Scientist: This site asks a binder to satisfy the backbone hydrogen bonds of an extended tail while covering a hydrophobic patch ringed with charges. The target is a phage tail terminator family protein from Eubacteriales, and the binder is a 64-residue minibinder.

Target sequence: MNTMIDVIRAVSGLVEQVFGAPPTTKDITEGFNRPCTYVQPTLMQTSLEGGLRHDSYSIEIIRFGPRTRDGWLGLLEAQASLAETLENPIPIGSTFFLYPEEVDFDLRRNEMTLITSFDVDIFQIRPETDVTKEFMEELTIRKD

Starting binder: NKSPNVLVKIKHLKGYWTPRDIEAAKILAKKIAEKAKESAEITITPIENGQFDVPPEALRILRQ

Modelled complex:
């Protein structure tokens, strides 16, 4: 499974939920129509420890509001809506969730831009070709 | 009780584990148990396509 693509899909679904449209894929350097939203995931670190892989992502949601008098109020409303939505886990497919806990907001009035940032962590088992299996309903570790 | 008691359970949906599944689960569970500062009972399930679903309580412990 491609973890980066799953993260992009999950965050894009959240953007569509909040803003009524998916994130744009167009190049912003040639001009763009406001309003629009970009999603920029960055894989910050992969940590390998035995069979455990831990990927840390930085997620940015960049909202460009209209350059109008109502555009600023729209960004304030977007911030409130994102804050409320991000109190809940972000689903990945039917079985997994992303849990943003510290969400940062950067409202820039001169650019009519809202940047929403948070980190997510994904813990997975490194691939192997060994198909030998043991039955065990659960693994328990106790700290005394 | 003032002493922390930490229990971490990691369940496989079908109960069948490869050696790599067991190794990864032990490492994750030990990391959570070693970092916990208060008594806790944490369950991590399921493993789907080789991923752990780590609940918010466990994530907060790991991020400390």
């Amino acid at each position: 499974m491609n973890t980066m693509i799953d993260v992009i899909r999950a965050v894009s679904g959240l953007v569509e939920q909040v803003f009524g449209a998916p994130p744009t894929t167009k190049d912003i350097t040639e001009g763009f129509n406001r309003p629009c939203t970009y999603v920029q995931p960055t894989l910050m670190q992969t940590s390998l420890e035995g069979g455990l892989r831990h990927d840390s992502y930085s997620i940015e949601i960049i909202r460009f509001g209209p350059r109008t008098r109502d555009g600023w109020l729209g960004l304030l409303e977007a911030q409130a809506s994102l804050a409320e939505t991000l109190e809940n886990p972000i689903p990945i497919g039917s079985t997994f969730f992303l849990y943003p806990e510290e969400v940062d907001f950067d409202l820039r009035r001169n650019e009519m831009t809202l940047i929403t940032s948070f980190d997510v962590d994904i813990f997975q088992i490194r691939p192997e070709t060994d198909v030998t299996k043991e039955f065990m309903e659960e693994l328990t570790i106790r700290k005394d | 009780n003032k002493s922390p008691n930490v229990l971490v359970k990691i369940k496989h949906l079908k109960g069948y584990w490869t050696p790599r599944d067991i190794e990864a689960a032990k490492i994750l569970a030990k990391k959570i148990a070693e970092k916990a500062k208060e008594s806790a009972e944490i369950t991590i399930t399921p493993i789907e396509n080789g991923q752990f679903d780590v609940p918010p309580e466990a994530l907060r412990i790991l991020r400390q």

Colleague: Every structure and change in binding here is computed rather than measured. The binder's first strand pairs with the target's tail along L139 to K143, its third strand pairs with target F123 and I125, and its helices cover target L52, F123 and I125.

Scientist: Take R20Q. Binder R20, in the first helix, touches target G51 and I125, hydrogen-bonds to the backbone of R126 and P127, and forms a salt bridge with E128. True or false: mutant and start bind about equally?

Colleague: True, as predicted, so the start remains the running best. Q20 keeps the bond to R126 but loses the P127 bond and the salt bridge. Removing a positive charge near target R126 may compensate.

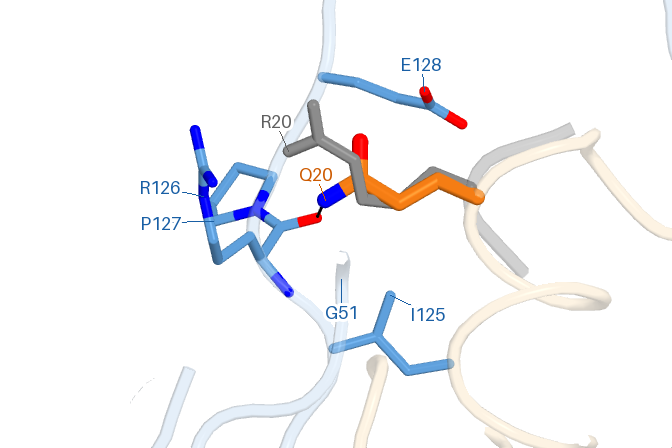
R20Q beside target G51, I125 and R126 to E128, with the old side chain gray, the new one orange and target residues blue. Here and below, any dashes link polar atoms that lie close in one sampled model; the text counts only contacts that most of the models share.

Scientist: Binder Y16 lies in a loop against target K133 and F135. How do you rate Y16R?

Colleague: Most likely neutral, by the prediction, so Y16 stays. Arginine still touches K133 and trades F135 for E134, suggesting that the aromatic contact is replaceable.

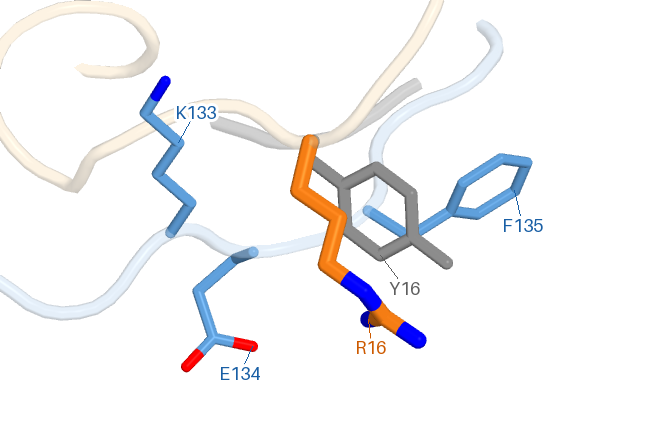
Y16R with target K133, E134 and F135.

Scientist: Binder T18, just before the first helix, rests on target K133. Does T18K improve recognition?

Colleague: No, predicted recognition worsens, and the mutation is dropped. The mutant cannot be placed reliably on the target. Lysine might repel K133, or the helix might miss threonine as a cap.

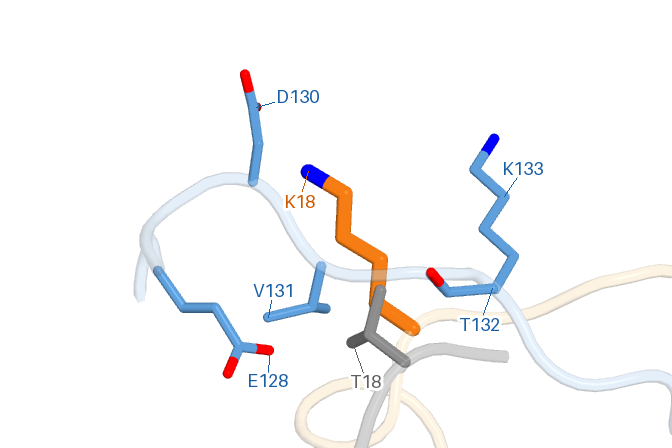
T18K with target E128 and D130 to K133.

Scientist: In the first helix, binder I27 contacts target E49 and L52. Does I27K leave binding intact?

Colleague: No, modelled binding is severely impaired, so I27 stays. There is no trustworthy arrangement to inspect, but putting a charge against hydrophobic L52 plausibly costs more than pairing with E49 could repay.

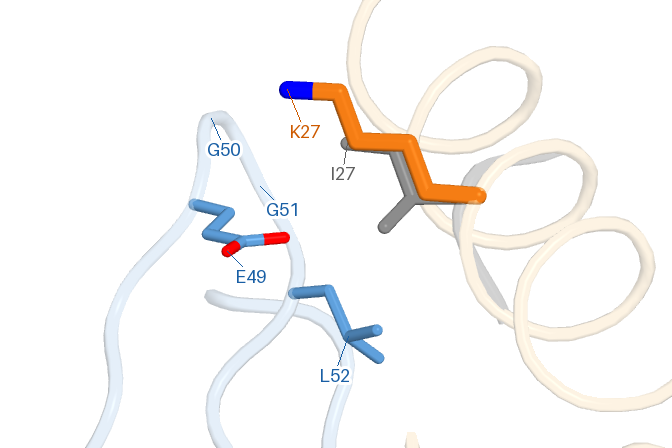
I27K with target E49, G50, G51 and L52.

Scientist: Further along that helix, binder K30 leans on target I141. Characterise the outcome of K30H.

Colleague: Predicted binding is unchanged, and K30 remains. Histidine also reaches I141, so its ring can probably stand in for lysine's carbon chain.

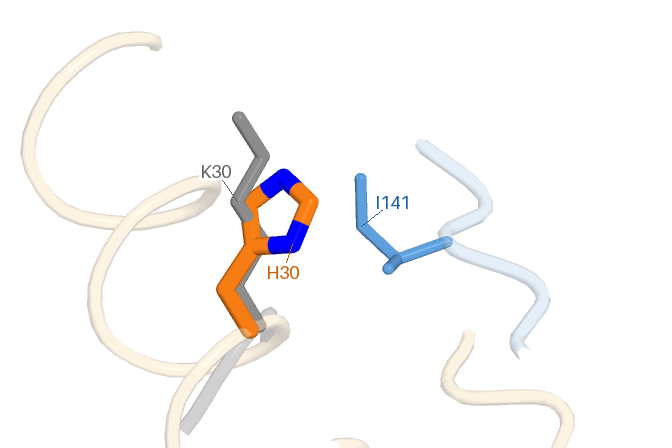
K30H with target I141.

Scientist: Binder D21, early in the first helix, sits against target I125. I claim that D21A and the running best bind about equally. True or false?

Colleague: False; the mutant is predicted to bind better and becomes the running best. Alanine still touches I125. Binder I10 and K14 gain contacts along the tail, although K11 loses one and R20 loses its salt bridge and a hydrogen bond. The likely benefit is removing a carboxylate from a nonpolar surface, where shedding its water is costly.

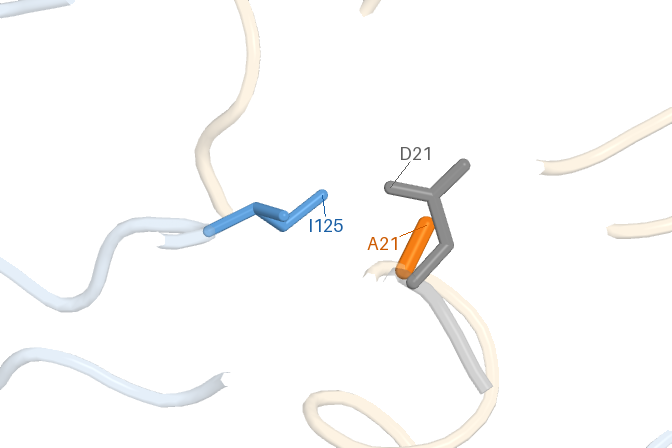
D21A with target I125.

Scientist: Binder I47, on the second strand, touches target F96. Rate I47N on top of D21A.

Colleague: Most likely beneficial, according to the model, and it is carried forward. Asparagine exchanges the F96 contact for a hydrogen bond to target T95. Among other shifts, binder H12 and W17 gain hydrogen bonds to the tail's backbone. A compact polar group appears to suit the neighbourhood of T95.

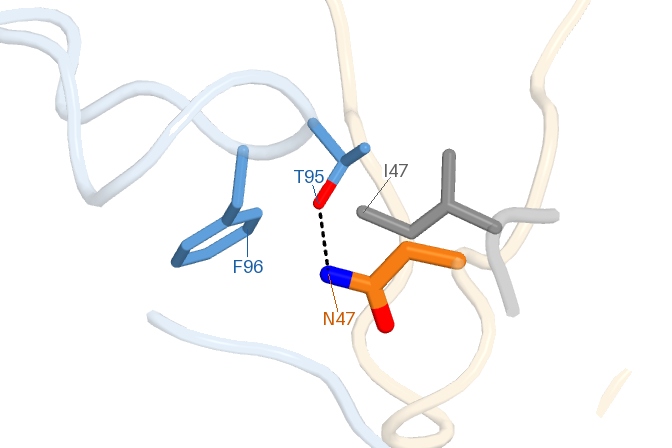
I47N with target T95 and F96.

Scientist: Binder P19 starts the first helix and only grazes target V131 and T132. Does P19S confer better recognition?

Colleague: No; computed recognition is unaffected, so proline stays. Serine just brushes target D130, and probably neither residue touches enough to matter.

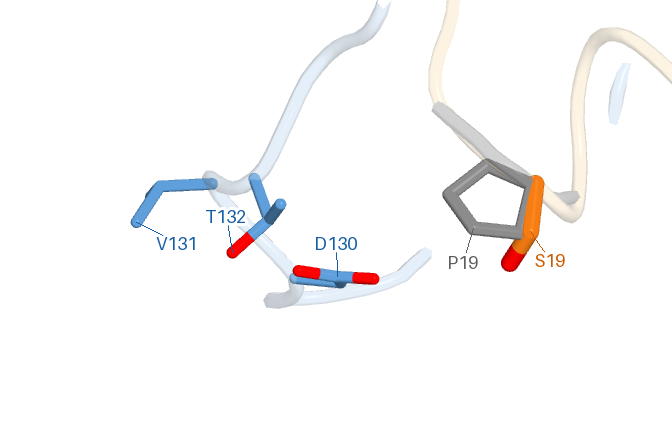
P19S with target D130, V131 and T132.

Scientist: In the second helix, binder L62 lies against target F123. Is binding intact after L62V?

Colleague: No, it is predicted to weaken, and L62 is retained. Valine scarcely reaches F123, and contacts along the tail rearrange. The shorter side chain probably leaves the aromatic ring less well covered.

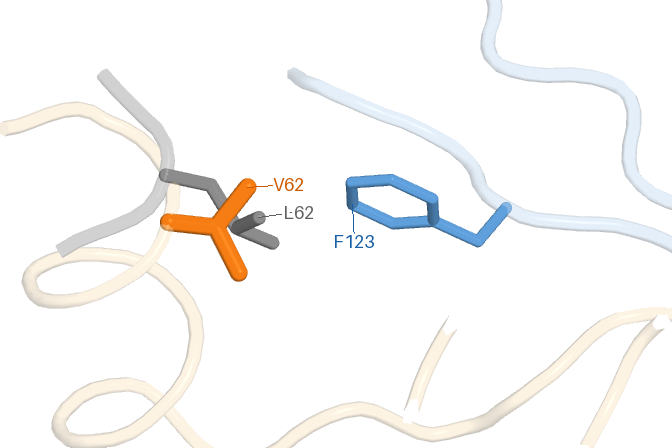
L62V with target F123.

Scientist: Binder N49, in a loop, meets target M1. How would you characterise N49M?

Colleague: Unchanged binding in the model, so the running best stands. Methionine finds no lasting partner on the target, which suggests that this contact with M1 contributes little.

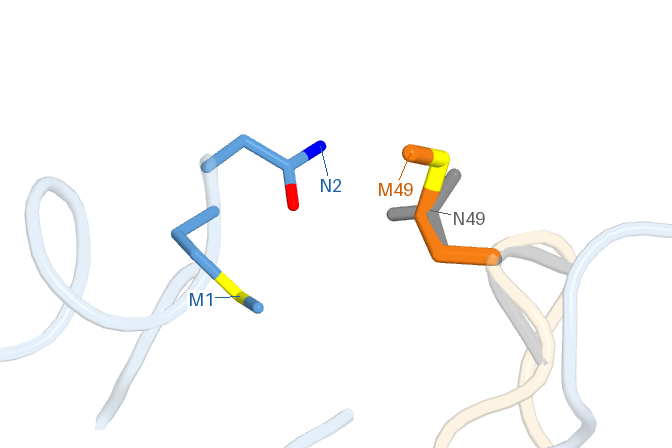
N49M with target M1 and N2.

Scientist: Late in the first helix, binder A33 hydrogen-bonds through its backbone to target K143. True or false: A33V binds about as well as the running best?

Colleague: True, by the prediction, and A33 stays. Valine touches target I141, R142 and K143, but the hydrogen bond disappears. The gain and loss may cancel.

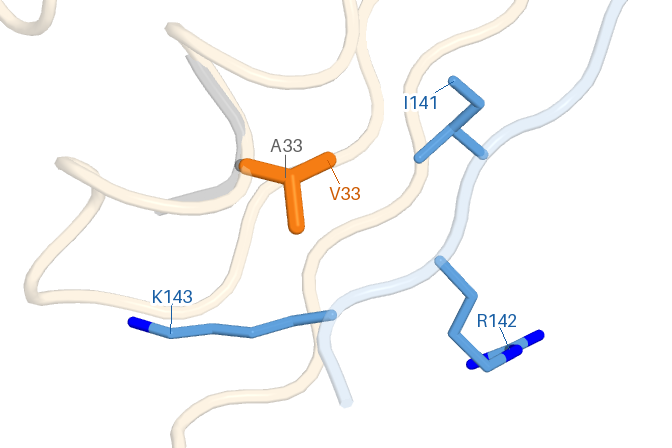
A33V with target I141, R142 and K143.

Scientist: Binder V6, on the first strand, rests against target K143 and pairs with its backbone. Your rating of V6A?

Colleague: Expected to be neutral, so it is not adopted. Alanine preserves both interactions, though binder K9 and K11 lose touch with target E138. Backbone pairing probably matters more here than side-chain size.

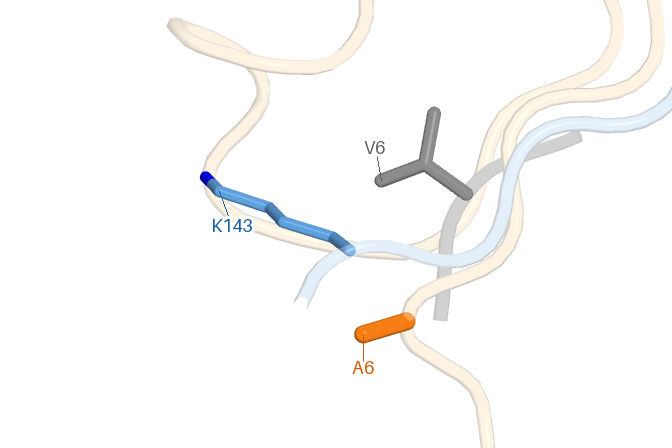
V6A with target K143, the old binder laid onto the new pose.

Scientist: Back on the second strand, binder N47 hydrogen-bonds to target T95. Does N47Y improve recognition?

Colleague: No, modelled recognition worsens, so N47 stays. Tyrosine bonds to the backbone of T95 and lies against T95 and F96, so the contacts alone don't explain the loss. Since isoleucine also ranks below asparagine, the position may prefer a small polar residue to hydrophobic bulk.

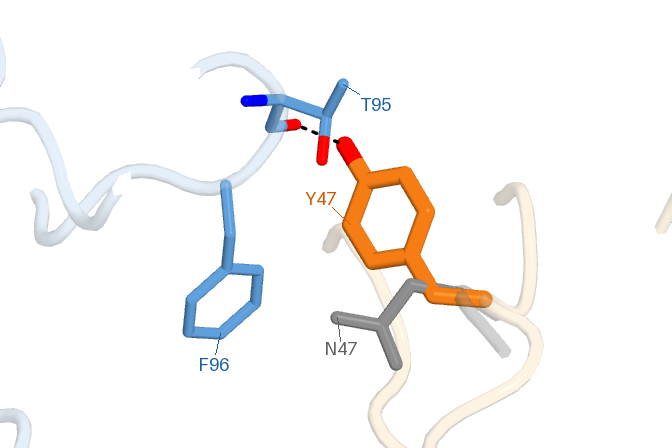
N47Y with target T95 and F96.

Scientist: Binder E23, in the first helix, touches target G50 and hydrogen-bonds to the backbone of G51. Does E23K preserve binding?

Colleague: No, it impairs predicted binding and is set aside. Lysine keeps the G50 contact but loses the bond, plausibly because it cannot accept a hydrogen bond from a backbone NH. It also adds positive charge to a helix already rich in lysine.

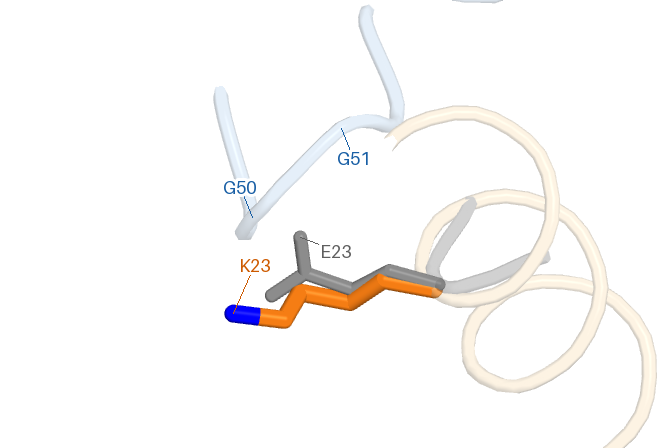
E23K with target G50 and G51.

Scientist: Binder E34, near that helix's end, makes glancing contact with target K143. Characterise E34Y.

Colleague: Computed binding is unchanged, and E34 remains. Tyrosine lies more fully against K143, but contact with a flexible lysine near the target's terminus may be worth little.

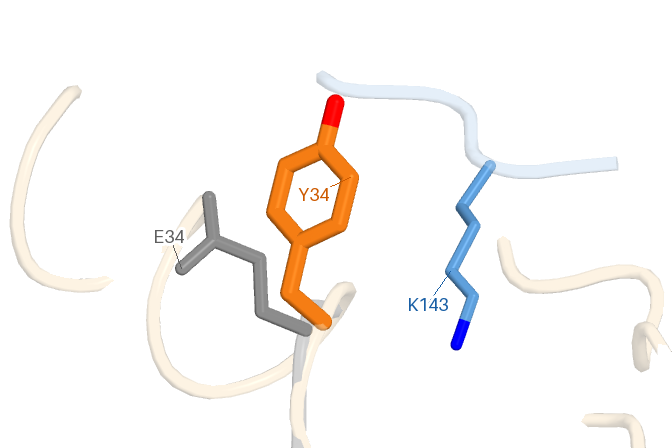
E34Y with target K143.

Scientist: Binder P46, on the second strand, hardly reaches target I125. Suppose I claim that P46L and the running best bind about equally?

Colleague: False; the mutant is predicted to bind far better and becomes the running best. Leucine also only skims I125, so local contact doesn't explain it. Elsewhere, binder L13, W17 and A33 gain contacts with target T95, L139 and K143 respectively, while binder H12 and E23 lose hydrogen bonds. Replacing proline restores a backbone NH and may let the strand settle better into the fold.

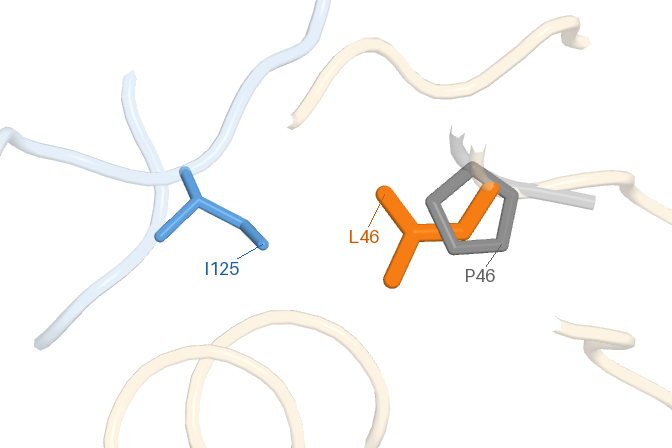
P46L with target I125.

Scientist: Binder A21, in the first helix, rests on target I125. How does A21G rate?

Colleague: Most likely neutral, as modelled, so alanine stays. Glycine makes only faint contact with target I125 and E128. That supports the idea that D21A helps by removing aspartate, with the methyl contact adding little.

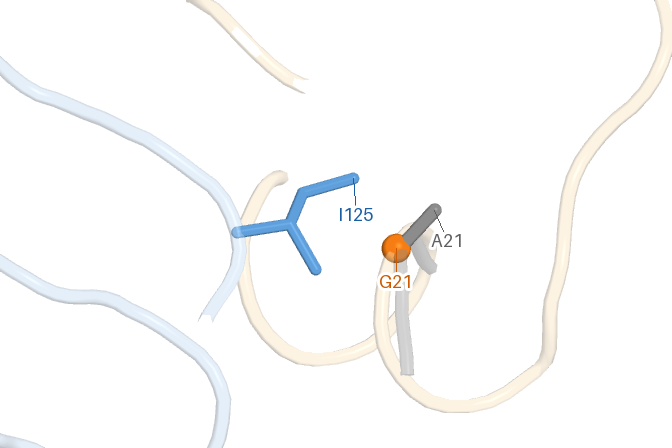
A21G with target I125.

Scientist: Which design ranks highest overall?

Colleague: D21A/I47N/P46L, which has a confidently modelled interface and is predicted to bind far better than the start.

Its sequence: NKSPNVLVKIKHLKGYWTPRAIEAAKILAKKIAEKAKESAEITITLNENGQFDVPPEALRILRQ

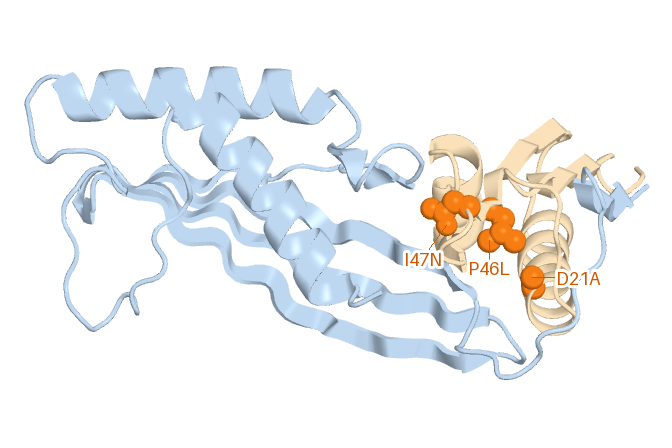
The whole final complex, with the target pale blue, the binder pale orange and the side chains of D21A/I47N/P46L as orange spheres.

Scientist: So what does this target want from a binder?

Colleague: The predictions favor backbone pairing around a well-covered hydrophobic patch. Binder V6, V8, I10, G15 and W17 bond to the tail's backbone, and binder G50 and F52 to that of target I125 and F123. Binder A24, I27, L28, F52, L59 and L62 cover target L52, F123 and I125, though most of these roles rest on the modelled structure alone.

On the binder, they favor a hydrophobic residue at 27, leucine's reach at 62, a small uncharged residue at 21, asparagine at 47 and leucine over proline at 46, with threonine kept at 18 and glutamate at 23. Positions 6, 16, 19, 20, 30, 33, 34 and 49 each tolerate the substitution tried, without gain. The predictions argue against aspartate at 21, tyrosine or isoleucine at 47, a shorter side chain at 62, and lysine at 18, 23 or, above all, 27.